# Designing a minibinder against a tail assembly chaperone

The target was a tail assembly chaperone.

Target sequence: MSDLTPAQALGQPIDITLADGSTAGLRYSFRSLALLEQRFGSVTGIQNAIDQSGDGAAFGPLMDLIGAGLVGKQGGFTALVRHRVDAAGARTVEEIVYKRSSDGQELGDLLAPQFINEYADAMQTSLIGAFGTGSSGNDGAPVTTASPGLT

Starting binder: SREIRRISLAAFIAIFLARFRIRRLKRNPDRDSESRIDALIGQLQFFLEMLRQLRREFPNDEDREEIREQIETIKELIIELRELKRELRERQNQ

Here is the predicted structure of the unmutated complex.
Amino acid sequence: MSDLTPAQALGQPIDITLADGSTAGLRYSFRSLALLEQRFGSVTGIQNAIDQSGDGAAFGPLMDLIGAGLVGKQGGFTALVRHRVDAAGARTVEEIVYKRSSDGQELGDLLAPQFINEYADAMQTSLIGAFGTGSSGNDGAPVTTASPGLT
Amino acid sequence: SREIRRISLAAFIAIFLARFRIRRLKRNPDRDSESRIDALIGQLQFFLEMLRQLRREFPNDEDREEIREQIETIKELIIELRELKRELRERQNQ
Repeated sequence: MSDLTPAQALGQPIDITLADGSTAGLRYSFRSLALLEQRFGSVTGIQNAIDQSGDGAAFGPLMDLIGAGLVGKQGGFTALVRHRVDAAGARTVEEIVYKRSSDGQELGDLLAPQFINEYADAMQTSLIGAFGTGSSGNDGAPVTTASPGLT
Repeated sequence: SREIRRISLAAFIAIFLARFRIRRLKRNPDRDSESRIDALIGQLQFFLEMLRQLRREFPNDEDREEIREQIETIKELIIELRELKRELRERQNQ
């Protein structure tokens, strides 16, 4: 096993398969996590939204997590704010929509339920790659020669 | 701090994904379910060790209670997965 490519050493994107047969590169970065932090405010805020949906298999929270990993040039998606009237009759509710930059299709129309395990695994793999075993403290910072990968 | 908060967010995402995958494993088991359970346990163990290290390095951090709760939740999920694996093996042996 030879050296990692530079992209692999830097936590390269993980391709996921979309409903139209194309692929998109999913990659969590500190920017992706910062966007999720901004959107949800906190872990508790995300958990409360999931609990209030009353649906343990809802695609909404999953779509937001996938979308955050696809926003940017590498993933090819853009996050937009859309106003919508909710079912309770409140006039507007802000929501984030993720659109593919190349053709404007919404991510919700591009996710395929049969690939849901692939999406979850790609997200988990990207999260592990983003944080690594030596990411947060002084004791692990310079371990580039021991980077995981092709060995 | 911001870094610790980001790690806690990553752990939350991992927990959310694990619950989602557990529900699918229970609803639609197939011949690959045992290997998927093993892989999910390994992924959760990675986050468990990362959170334990964080607790050791920053024992007085303002997010320490959330980190403690996440550790307990991950441990509970691993137990649940081991039980699901046992149940699936029992069913296939009948």

Nothing here was measured: every structure and every effect on binding was a computational prediction.

## Along the binder's first helix

We began with L17E and E57K, and this variant's predicted binding was inferior to that of the starting design, our reference. Binder Leu17 had rested against the target's Ala120 and Met123, while Glu57 had no lasting contact. A charge on that nonpolar patch was a plausible cause, but the variant could not be placed reliably enough to tell.

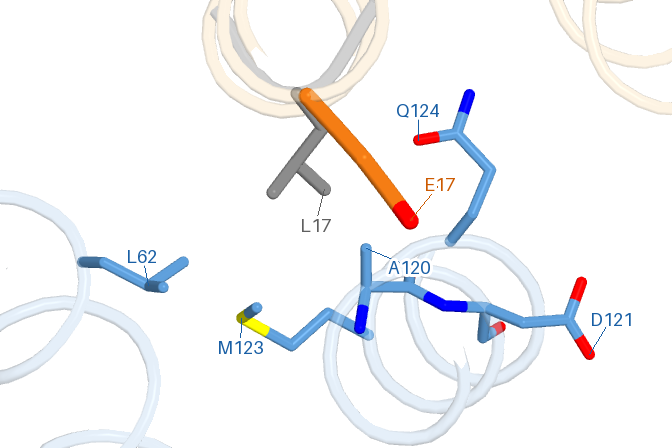
L17E, laid onto the earlier pose near target Ala120 and Met123, with the old side chain gray, the new one orange and target residues blue. In every panel, a dashed line is a polar contact in that particular model; some don't hold up in repeat predictions, and the text doesn't count them.

After R6F and S8V, predicted binding improved, and this variant became the reference. Binder Arg6 had touched the target's Leu33 and Phe131 and formed a salt bridge with Glu37. In a shifted pose, Phe6 lay against target Phe30, Leu33 and Ala34, nonpolar company that probably suited a ring. Val8, like the serine before it, only grazed target Val43.

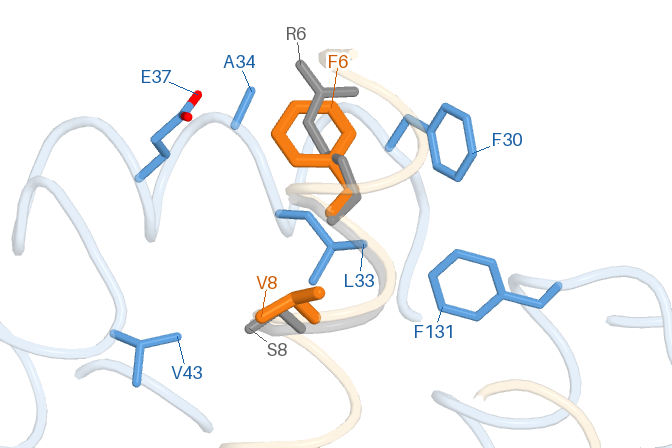
R6F and S8V with target Phe30, Leu33, Ala34, Glu37 and Val43.

Next came L9I and F12A, which greatly tightened the modelled grip and were carried forward. Binder Ile9 kept the target's Leu33 and added Glu37. Ala12 kept target Ile46 and Gln47 but gave up the ring's contacts with Val43 and Ile50. Meanwhile, binder Ile13, Ile15 and Phe16 reached target Leu36, Gln47 and Ala49, respectively. Perhaps less bulk let the helix settle, although neither replacement was tried alone.

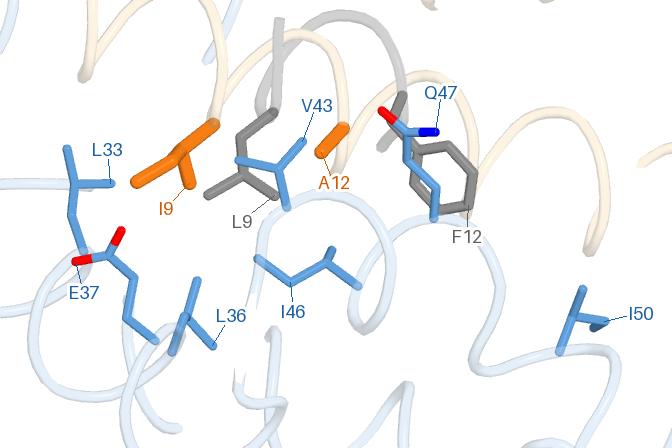
F12A and L9I with target Leu33, Glu37, Val43, Ile46, Gln47 and Ile50.

## The middle and far end of the first helix

R23I with E66F was computed to be strongly unfavorable. Binder Arg23 had leaned on the target's Ile50 and paired with Asp51, whereas Ile23 held on to nothing. On the third helix, Phe66 simply inherited the glutamate's contact with target Val43. The lost reach and charge at position 23 may have mattered.

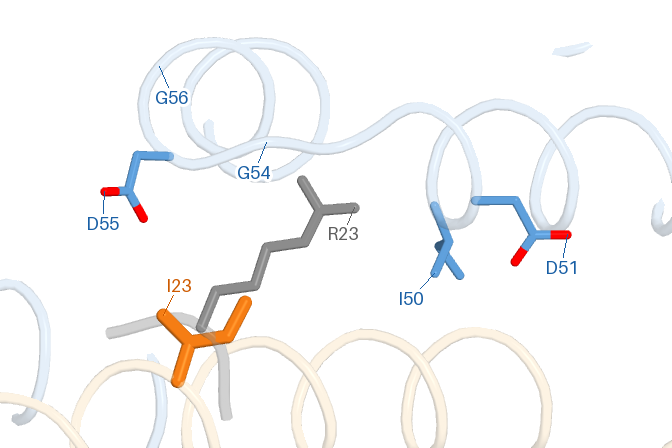
R23I with target Ile50, Asp51 and Gly56.

For F16L with Q70H, estimated affinity was far below the reference's. Binder Phe16 had nestled among the target's Ala49, Ile50, Pro61, Leu62 and Leu65; Leu16 reached only Ile46 and Ile50, and the pose moved. His70 also lost the glutamine's hydrogen bond to target Gln47. Either loss could have contributed.

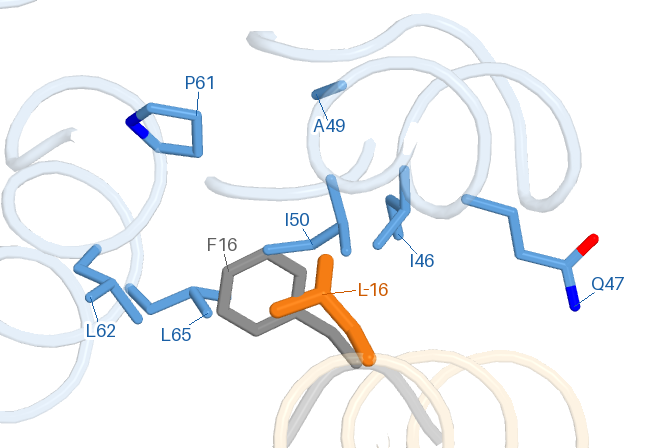
F16L with target Ile46, Ala49, Ile50, Pro61, Leu62 and Leu65.

The R24E and R27Y variant was likewise predicted to bind much less well. Binder Arg24 had lain against the target's Ile116, but Glu24 merely brushed Asn117. Tyr27 dropped the arginine's hydrogen bond to the backbone of target Asp55 and found no substitute. New polar contacts from binder Arg19 and Arg23 apparently did not compensate.

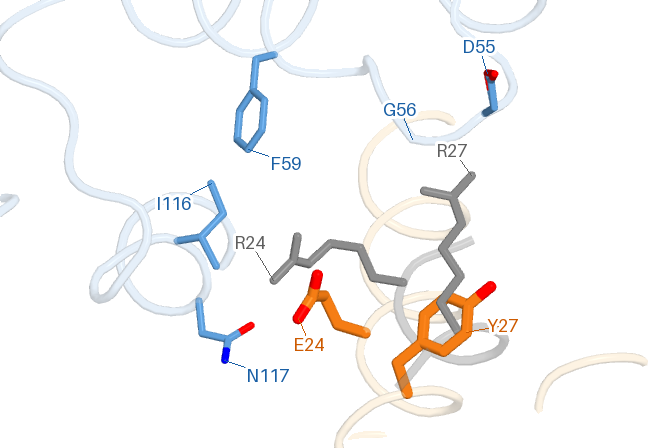
R24E and R27Y with target Asp55, Gly56, Ile116 and Asn117.

Following F16L and F20M, predicted binding fell sharply. Leu16 again missed the target's Pro61, Leu62 and Leu65. Binder Phe20 had spanned target Ile50, Ala58, Phe59, Leu62 and Ile116, of which Met20 retained only Ile116. The pose shifted, suggesting that these smaller side chains could not fill the space the rings had occupied.

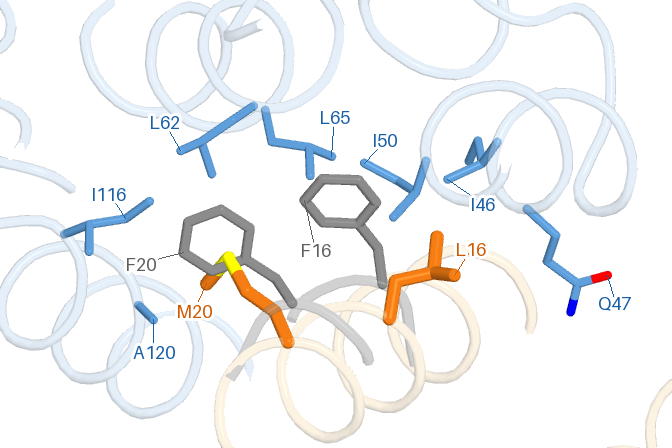
F16L and F20M with target Ile46, Ile50, Leu62, Leu65 and Ile116.

We then came to F16L with R23N, which loosened the modelled grip considerably. In another shifted pose, binder Leu16 reached the target's Leu65 but still missed Ala49, Pro61 and Leu62. Asn23 kept neither the arginine's contact with target Ile50 nor its salt bridge to Asp51, and binder Arg19 lost its hydrogen bonds to target Gln47 and Asn48.

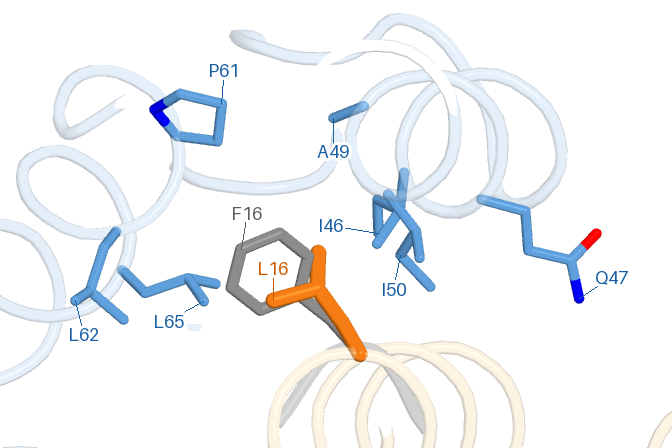
F16L with target Ile46, Ala49, Ile50, Pro61, Leu62 and Leu65.

A12S with F16M was also strongly unfavorable in the prediction. Binder Ser12 touched the target's Ile46 and Gln47, just as alanine had. Met16 covered most of the phenylalanine's pocket but missed target Leu62, and hydrogen bonds to target Gln124 disappeared elsewhere. Every variant lacking Phe16 had now fared badly, which pointed to a need for the ring, though each carried a second replacement.

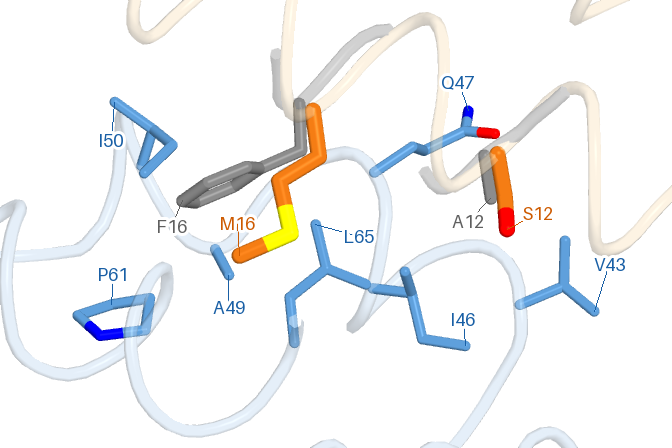
F16M and A12S with target Ile46, Gln47, Ala49, Ile50, Pro61 and Leu65.

## The flanks of the interface

The I7K and E66K variant had a lower estimated affinity than the reference. Binder Lys7 still touched the target's Phe131, but brought a charge to that aromatic surface. Lys66 left target Val43 and only skimmed Gln47. The pose moved, and binder Ala12 came away from target Ile46 and Gln47, so the cost may have been partly indirect.

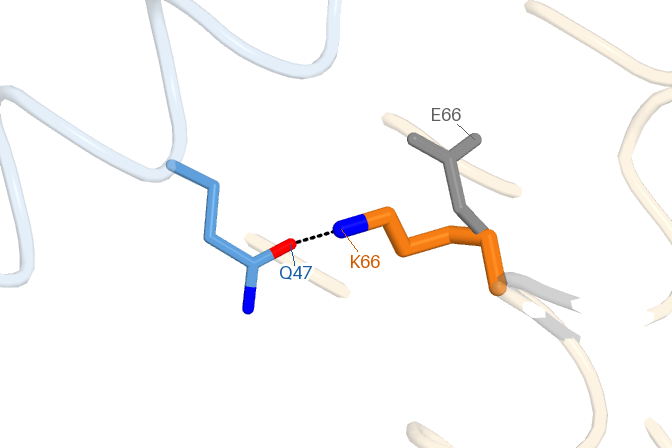
E66K near target Gln47, with the old binder laid onto the new pose.

With R24Y and Q43H, computed binding was superior, giving us a new reference. Binder Tyr24 kept the target's Ile116 and added Asn117, plausibly helped by its broad ring. On the second helix, His43 stayed against target Gln124 and Ile128, now hydrogen bonding to the backbone of Gln124. Binder Arg21 and Arg36 also engaged target Asn117. Notice that Arg23 lost its salt bridge to target Asp51, so that pairing seemed dispensable.

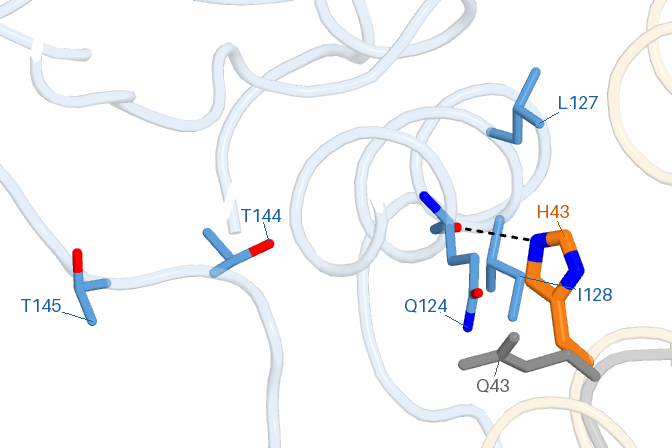
Q43H with target Gln124, Leu127 and Ile128.

After R2G and R36H, predicted binding declined. Binder Arg2 had only grazed the target's Phe30, and Gly2 made no stable contact. Arg36 had formed salt bridges with target Glu118 and Asp121, while His36, shorter and mostly uncharged, kept only the contact with Asn117. Leaving that acidic patch unpaired seemed the likelier cause.

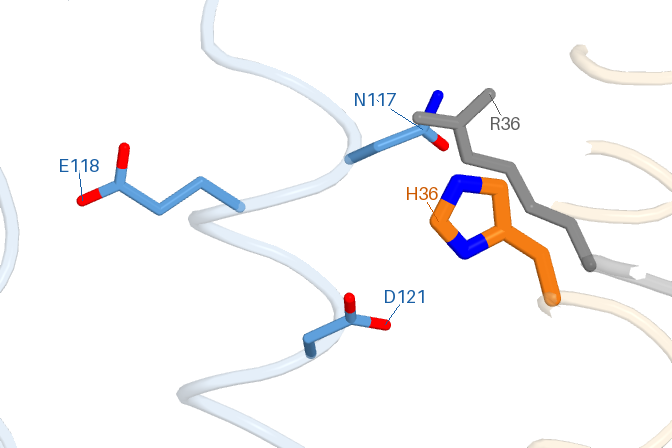
R36H with target Asn117, Glu118 and Asp121.

R2P and R21N together weakened the modelled grip greatly. Binder Pro2 remained marginal, brushing the target's Phe30. Arg21, however, had hydrogen bonded to target Asn117 and Gln124, rested on Ala120 and paired with Asp121. Asn21 scarcely reached Asn117 and Ala120, presumably lacking the length and charge to sustain that network.

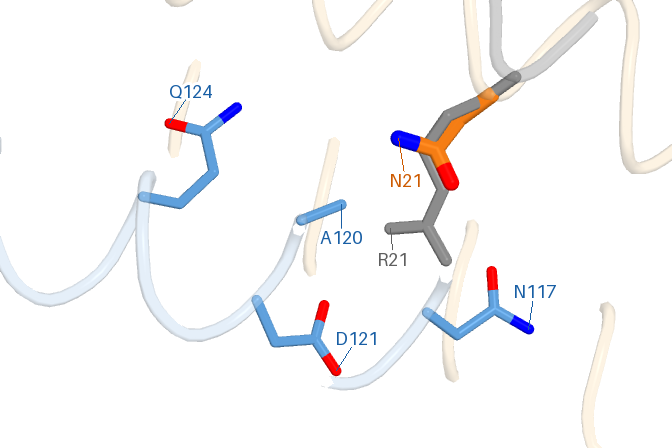
R21N with target Asn117, Ala120, Asp121 and Gln124.

## The hydrophobic core and its rim

F20L with F47Y was predicted to be unfavorable. Binder Leu20 kept the target's Leu62 and Ile116 and gained Ile50, but lost Ala58 and Phe59. Tyr47 stayed on target Phe131 while losing Leu127. A smaller side chain at one site and an added hydroxyl at the other could each have disturbed the nonpolar fit.

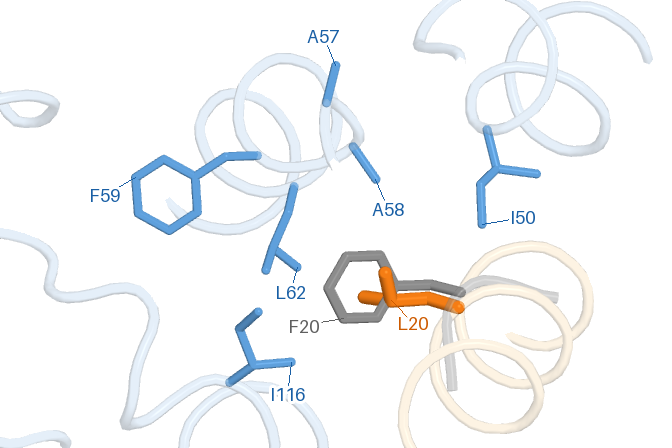
F20L with target Ile50, Ala58, Phe59, Leu62 and Ile116.

For A10V with R19K, estimated affinity was close to that of the reference, which we kept. Binder Val10 added the target's Leu33 and Leu127 to the alanine's contact with Phe131. Lys19 stayed on target Ile50 and traded hydrogen bonds to Gln47 and Asn48 for a salt bridge with Asp51. Both replacements may have been neutral, or their effects may have cancelled.

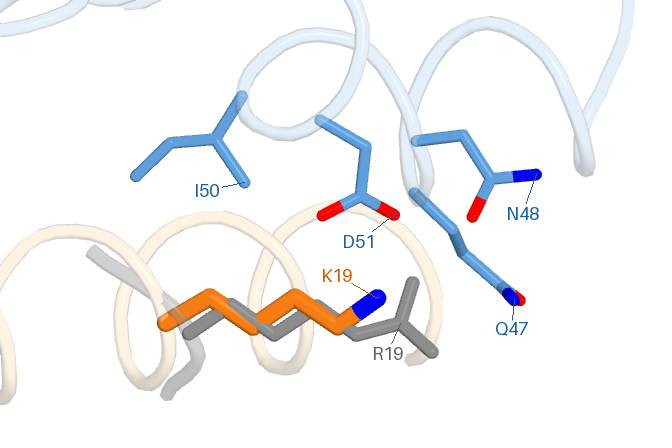
R19K with target Gln47, Asn48, Ile50 and Asp51.

The I7F and R27H variant was indistinguishable from the reference in predicted binding and was not adopted. Binder Phe7 lay against the target's Phe131, as isoleucine had. Arg27 by now only skimmed target Asp55, Gly56 and Ala57, so little seemed lost when His27 let go of them.

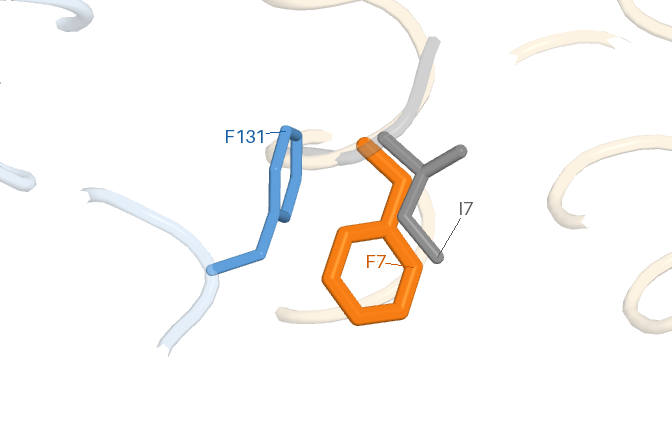
I7F with target Phe131.

## What this target wants

The best design carried R6F, S8V, L9I, F12A, R24Y and Q43H, and was predicted to bind far better than the start, with a confidently modelled interface.

Final binder: SREIRFIVIAAAIAIFLARFRIRYLKRNPDRDSESRIDALIGHLQFFLEMLRQLRREFPNDEDREEIREQIETIKELIIELRELKRELRERQNQ

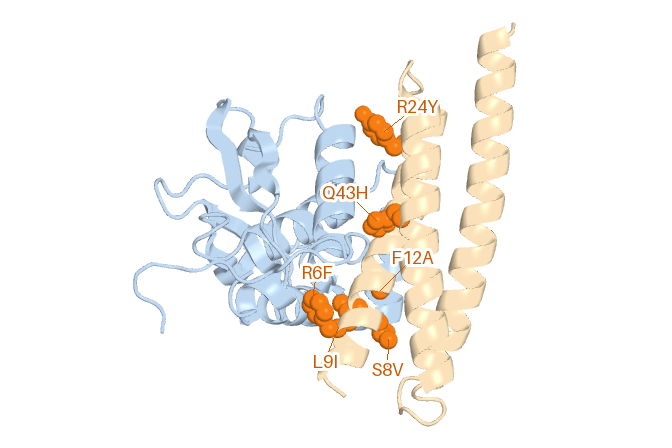
The final complex, with the target pale blue, the binder pale orange and side chains differing from the start as orange spheres.

Because replacements came in pairs, the lessons for single positions were inferences. The predictions favored a hydrophobic first helix, with binder Phe16 and Phe20 around the target's Leu62, Leu17 on Ala120 and Met123, and Phe6 beside Phe30 and Leu33. They favored a small residue at binder position 12, together with Ile9, and nonpolar side chains at positions 7, 10 and 47 against target Phe131.

At the edge, they favored long, positive side chains at binder positions 21 and 36, facing the target's Asp121 and its neighbors, and the pairing of Tyr24 on target Ile116 and Asn117 with His43 on Gln124. They argued against giving up the rings at binder positions 16 and 20, placing a charge at 7 or 17, or shortening Arg21, Arg23 or Arg36.